# Side-chain requirements of a minibinder for an actinobacterial Rieske subunit

The target is the Rieske iron-sulfur subunit of the cytochrome bc1 complex from Actinomycetota, an electron carrier in respiration. The binder is a helical protein of 85 residues.

Target sequence: MDDARELTRRTAIALGGAGALVLAGCAPGGDGAGESSGGSGDSGSGPTPSAAAGEDVAALADIPVGGSISATIGDEPVLLAQPTAGDVVAFSAICTHQHCVVAPAGERFECPCHGSAFDAATGEVLNGPALEPLPSVAVTVDGDRVVTS

Starting binder: SLYYRLPPEMRRFAREMQRLYREEIREFVERLRRGEASEEDKRRFLVGLMREVRERFREEFPGASPQELILFMRVMRAEFRKMLQ

In silico complex, binder last:
Amino acid sequence: MDDARELTRRTAIALGGAGALVLAGCAPGGDGAGESSGGSGDSGSGPTPSAAAGEDVAALADIPVGGSISATIGDEPVLLAQPTAGDVVAFSAICTHQHCVVAPAGERFECPCHGSAFDAATGEVLNGPALEPLPSVAVTVDGDRVVTS
Amino acid sequence: SLYYRLPPEMRRFAREMQRLYREEIREFVERLRRGEASEEDKRRFLVGLMREVRERFREEFPGASPQELILFMRVMRAEFRKMLQ
């Protein structure tokens, strides 16, 4: 039990890095639109959005432990949560009901349009009318910064 | 597969959750087949299952990291969606 839990925590940190899985480190190029290489991770790997690995998102210290903030990645609104110190998770802020922008509300995210609520740690629906979770966005902590991965 | 990225104890728990909800899911699938439930009803049903397994996971693994919880929830959603086909 103890060994499995310690390995699980270490594996989860690696999965956090692996959810970010060196795409941040392996994608030196990328741009916001075309092939205008800037040396940042603008390799255009996503289907439509061109956010690249390694893009700065927020300072870790700006995200309350046990809380959440709004941020942006490229032109896309996102939500950042820090459920435990040093563990940051990110989600699209676009409500899965009718595309209103969802706001942070501590341990939850709340959509102002029709009252959908989402768990800040998982993006899962807590209360409708939304029926789908908020899509995850890959991020990792690099020093005192939160970056895309 | 995402399932094999889970630690062994969480894989066992995922199988336990599948067994726990198997009959309820089977009954719902029969309603779908008879036209007594819609695709929107299926999505609402899945929201309920996911809420329940999140609560059970947190009770079983109170020290789990957020990344472990997210991975578990992704695994369970995929498995329940398969069972609901």

The site consists largely of loops, with short stretches of strand, and mixes hydrophobic and acidic residues. Helix 2 of the starting binder rests on target V125 and L131 and forms salt bridges to target D119. Helix 3 runs past target P83, D87, V89, F91 and T122 to reach E124, E132 and P133.

All structures and binding changes described here are computed by a model, and none is measured. Each design is compared with the parent sequence, meaning the best binder up to that point.

## 1. K82→M

Per the model, K82→M probably lowers affinity for the target. Binder position 82, near the end of helix 3, makes no persistent target contact as lysine or methionine. The pose shifts, but the contacts do not explain the loss. K82 is retained.

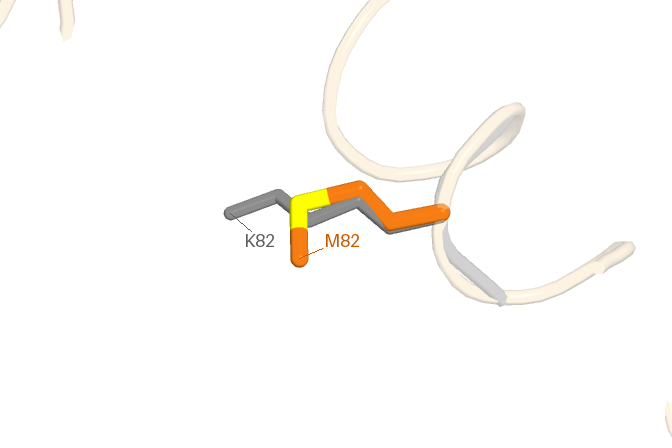
K82→M, with the old side chain in gray and the new in orange; target residues, blue in these close-ups, are too distant to appear. Throughout, dashed lines are the polar contacts of just the one model drawn; the text goes by what most predictions agree on, which may be fewer bonds.

## 2. E9→P

In the computed complex, the E9→P variant binds about as favorably as the parent sequence. Neither residue at this position in binder helix 1 engages the target consistently. The binder adopts a different pose with no predicted benefit, and the edit is dropped.

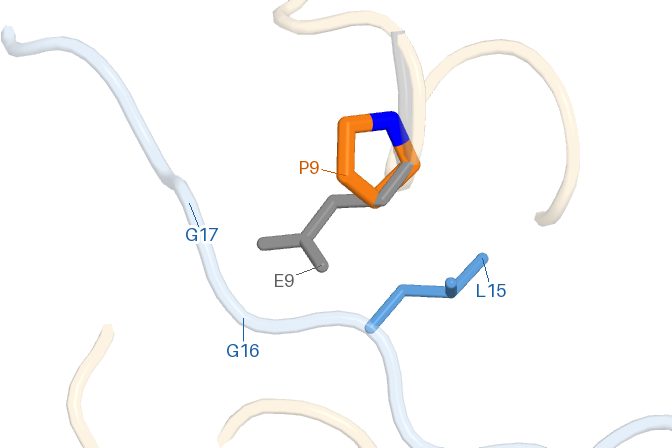
E9→P, shown with target L15, G16 and G17.

## 3. Y3→F + I70→L

As I read the prediction, Y3→F + I70→L is a large gain for binding. Binder position 3 lies in a loop and has no stable target contact before or after. On helix 3, I70 packs against target V89 and F91, whereas L70 meets F91 and T122. The pose shifts, and binder M50, P66 and M73 gain contacts with target E124, T84 and T122, respectively.

Leucine branches farther from the backbone than isoleucine, which may let the helix settle more closely against this patch. Neither edit is tested alone, however, so the credit is shared. Both enter the parent sequence.

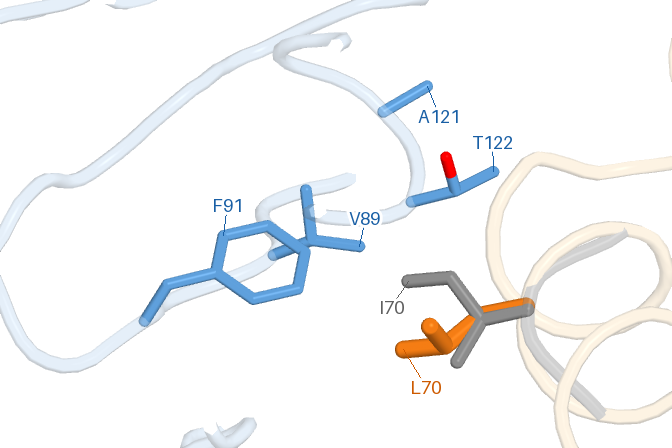
I70→L among target V89, F91, A121 and T122.

## 4. F13→L + R56→K

With F13→L + R56→K in place, the binder is predicted to roughly match the parent sequence. Position 13 in helix 1 has no lasting target contact in either form. On helix 2, R56 only grazes target R9, and lysine gives up that touch. Binder P66 also leaves target T84 as the pose shifts, suggesting that these contacts are dispensable. Neither edit is kept.

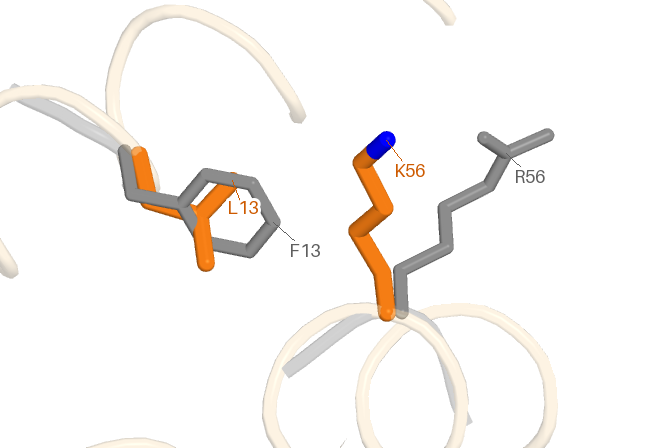
F13→L + R56→K, with no target residue near enough to draw.

## 5. V47→Y

The expected effect of V47→Y on affinity is strongly detrimental. In the parent sequence, V47 on helix 2 fits against target V125 and L131; with tyrosine, the model finds no reliable placement for the binder. A large aromatic ring with a polar tip probably cannot fit where the compact valine sits. V47 stays.

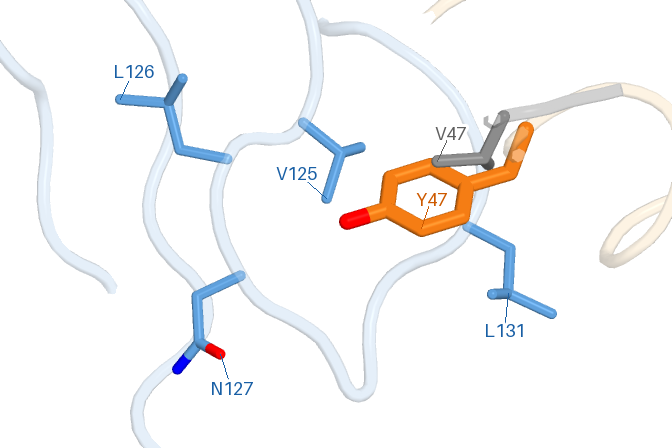
V47→Y beside target V125, L126, N127 and L131.

## 6. R74→Q

According to the model, R74→Q probably boosts affinity. R74 on binder helix 3 just brushes target S136, whereas glutamine forms a hydrogen bond to it in a shifted pose. The shorter, neutral amide seems better placed to meet the serine than the long arginine. The edit is carried forward.

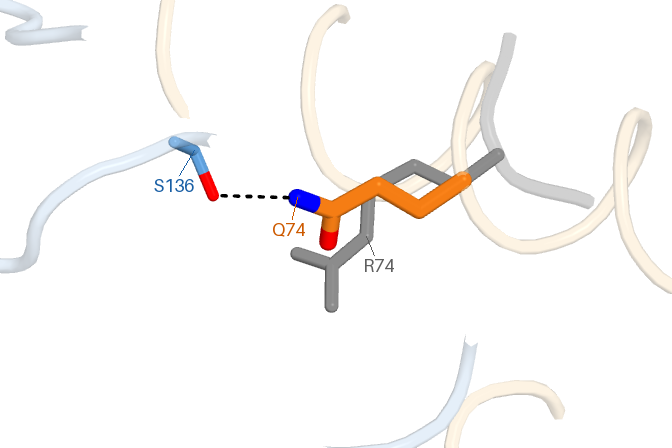
R74→Q next to target S136.

## 7. P7→S

In the modelled complex, the P7→S variant binds about as well as the parent sequence. Serine should loosen this binder loop, and the pose is different, but neither residue holds a contact with the target. P7 remains.

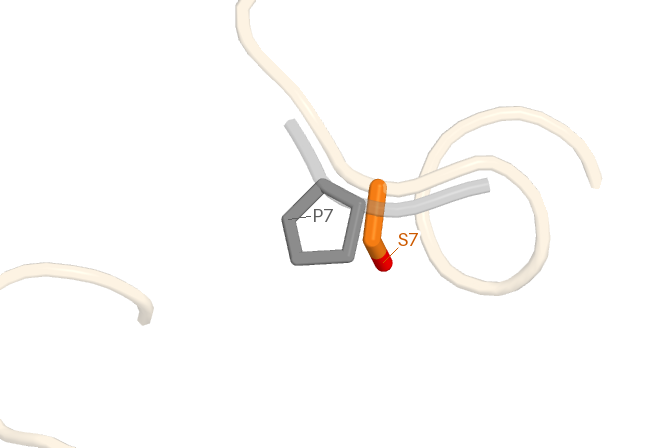
P7→S, with no target residue within drawing range.

## 8. Q67→D

I take the prediction for Q67→D to be a severe loss for binding. Q67 on binder helix 3 hydrogen-bonds to the backbone of target V88, and the aspartate variant cannot be positioned with confidence. Aspartate is shorter, lacks the amide's hydrogen-bond donor and would bring negative charge near target D87. Any of these differences could contribute. Q67 is retained.

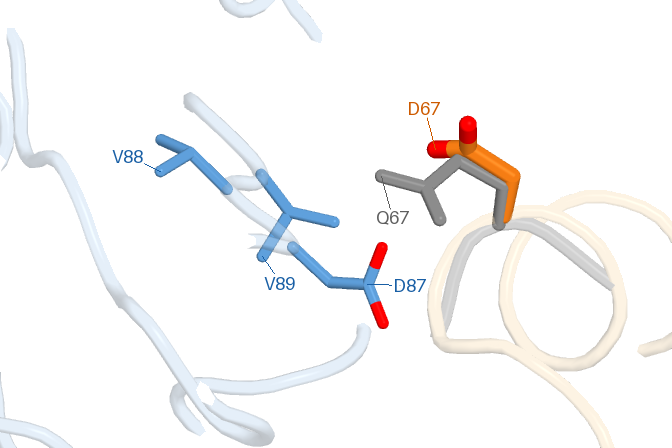
Q67→D laid onto the parent pose, near target D87, V88 and V89.

## 9. E24→L + R43→K

Carrying E24→L + R43→K, the binder appears in the model to be level with the parent sequence. Position 24 in helix 1 makes no regular target contact either way. On helix 2, K43 preserves the arginine's packing against target L131 and adds a salt bridge to target E132 as the pose shifts. An exposed ion pair may gain little over the hydration it replaces, which could explain the lack of benefit. Both edits are set aside.

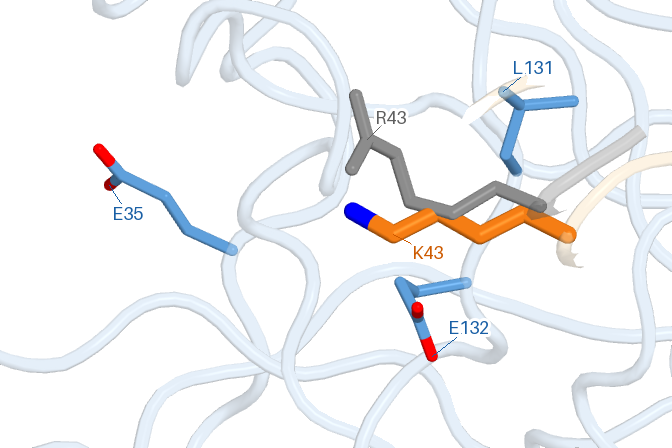
R43→K with target E35, L131 and E132.

## 10. E24→R

No appreciable effect on affinity is expected from E24→R. The pose changes, but arginine, like glutamate, finds no steady partner on the target. Together with the preceding design, this suggests that binder position 24 tolerates acidic, basic and hydrophobic side chains. The parent sequence is unchanged.

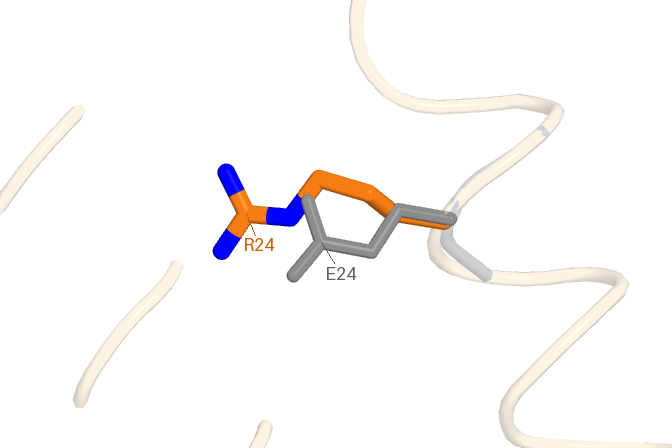
E24→R, with no target residue close enough to show.

## 11. L20→Y + R54→V

Per the model, L20→Y + R54→V probably lowers affinity sharply. L20 in helix 1 has no persistent target contact, while R54 in helix 2 packs against target D119 and forms a salt bridge with it. The variant has no dependable pose. Valine cannot replace that charge pairing, but the bulkier tyrosine could also disturb the binder's fold, and the two effects are not separated. Both edits are discarded.

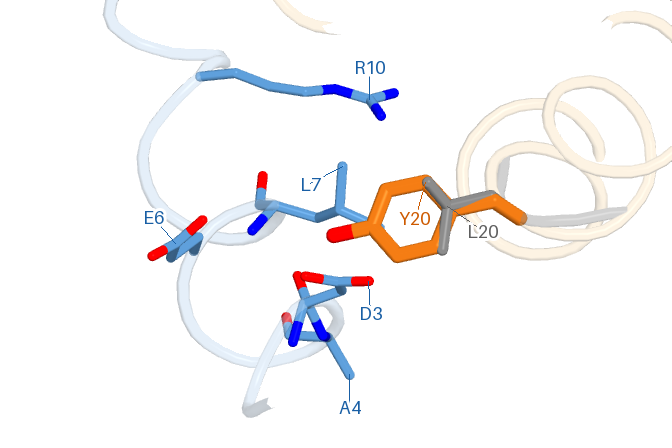
L20→Y laid onto the parent pose, with target D3, A4, E6, L7 and R10.

## 12. R77→K

In the computed complex, the R77→K variant binds far less favorably than the parent sequence. R77 on binder helix 3 forms salt bridges with target E124 and E132 and lies against P133. With lysine, no well-defined binding position emerges. Positive charge alone therefore seems insufficient: arginine's longer reach and broad guanidinium group may be needed to span the glutamates. R77 stays.

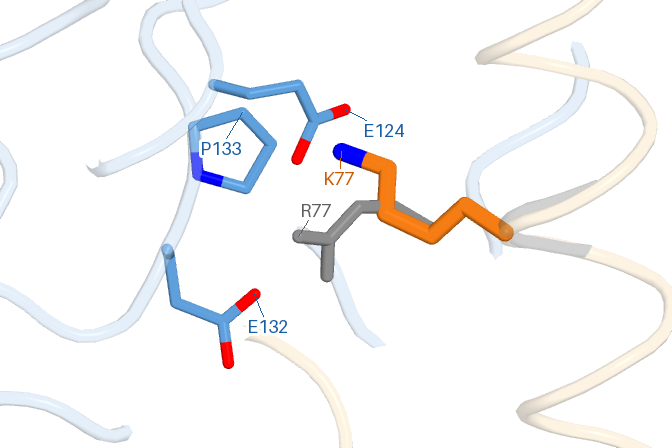
R77→K laid onto the parent pose, facing target E124, E132 and P133.

## 13. V47→M + E52→D

The way I read the model, V47→M + E52→D is a major loss for binding. Both positions lie on helix 2. In a shifted pose, M47 keeps the valine's contact with target V125 but loses L131. D52 lightly touches target R9 and I13, where E52 has no consistent contact. Poor fit of the longer methionine would agree with the tyrosine result, although this design alone cannot assign the cause. The pair is not kept.

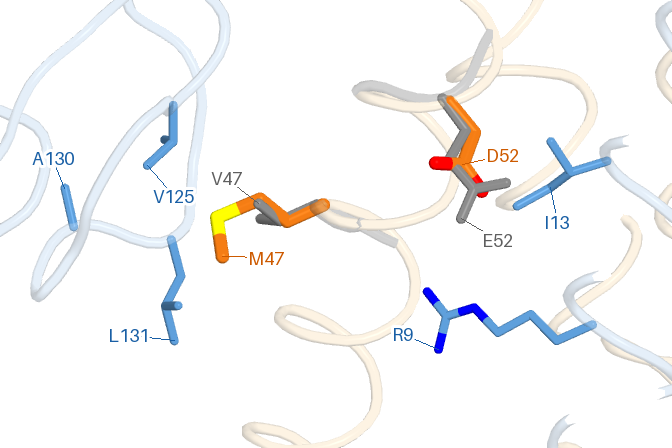
V47→M + E52→D with target R9, I13, V125, A130 and L131.

## 14. E52→D

With only E52→D in place, the binder is predicted to match the parent sequence. The pose shifts, but neither acid maintains a target contact. This points to V47→M as the main source of the preceding loss, and supports the inference that position 47 needs a compact side chain. E52 is retained.

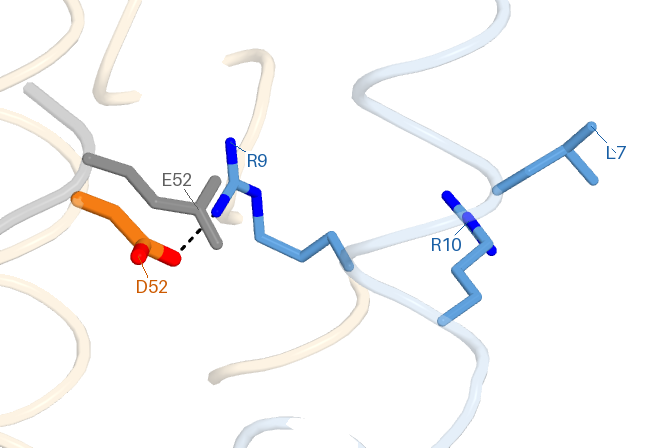
E52→D near target L7, R9 and R10.

## 15. R77→H

The predicted effect of R77→H on affinity is strongly detrimental. The model cannot settle on a pose once the arginine linking target E124, E132 and P133 is replaced. Histidine is shorter and mostly uncharged at neutral pH. Like lysine, it presumably cannot reproduce the reach and geometry of the guanidinium group, and R77 again stays.

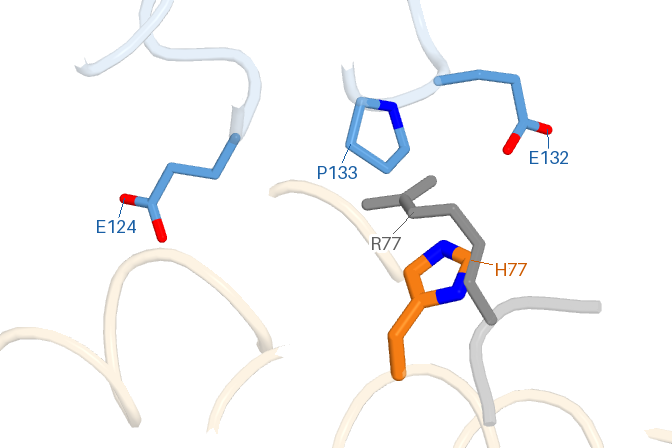
R77→H with target E124, E132 and P133.

## 16. R51→P

By the model's estimate, R51→P probably raises affinity. R51 on helix 2 hydrogen-bonds to the backbone of target L126, whereas proline makes no lasting target contact. As the pose shifts, binder M73 loses its packing on target E124, and binder R77 gains a hydrogen bond to the backbone of target L131.

Proline usually disrupts a helix, so the result is unexpected. A local bend might improve the seating of R77, but the contacts do not establish this. The edit is kept.

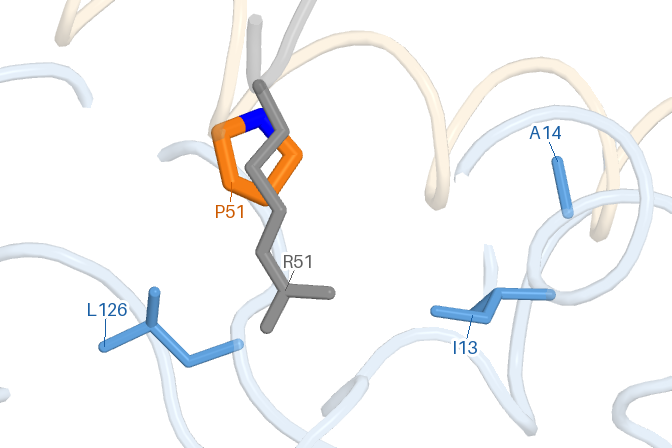
R51→P with target I13, A14 and L126.

## The resulting binder and what the target favors

The best design overall carries Y3→F + I70→L + R74→Q + R51→P. It has a confidently modelled interface and is predicted to bind far better than the starting binder.

Final binder: SLFYRLPPEMRRFAREMQRLYREEIREFVERLRRGEASEEDKRRFLVGLMPEVRERFREEFPGASPQELLLFMQVMRAEFRKMLQ

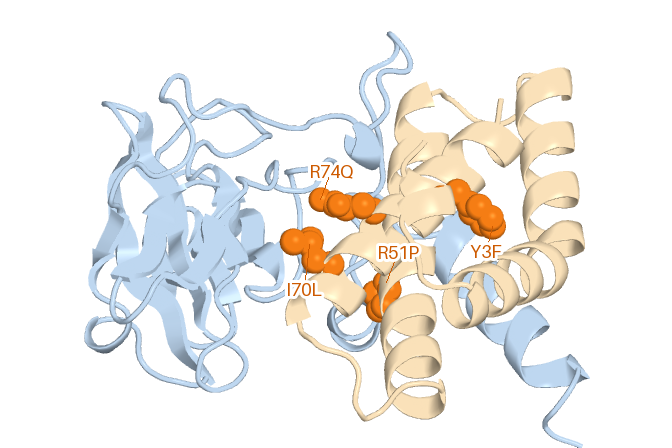
The final complex, with the target in pale blue, the binder in pale orange and side chains that differ from the start as orange spheres.

The predictions favor an interface carried by helices 2 and 3. On helix 2, a compact valine at binder position 47 suits target V125 and L131, with binder E40, R43 and R44 also packing around L131. On helix 3, binder L70 covers target V89, F91 and T122 in the final pose, supported by L69 and M73 on T122. The preference for leucine at 70 rests on a paired edit.

Polar contacts appear to depend on shape as well as charge. The model favors arginine at binder position 77, between target E124 and E132, and glutamine at 67 and 74, facing the target's V88 backbone and S136. Binder R54 and R81 pair with target D119 and E132, though neither is tested alone. Proline at 51 is favored in this binder but offers no general rule for helices.

The predictions argue against larger side chains at binder position 47, aspartate at 67, lysine or histidine at 77, methionine at 82, and the combination L20→Y + R54→V. The edits tried at binder positions 7, 9, 24 and 52, which make no steady target contact in the parent sequence, offer no predicted gain.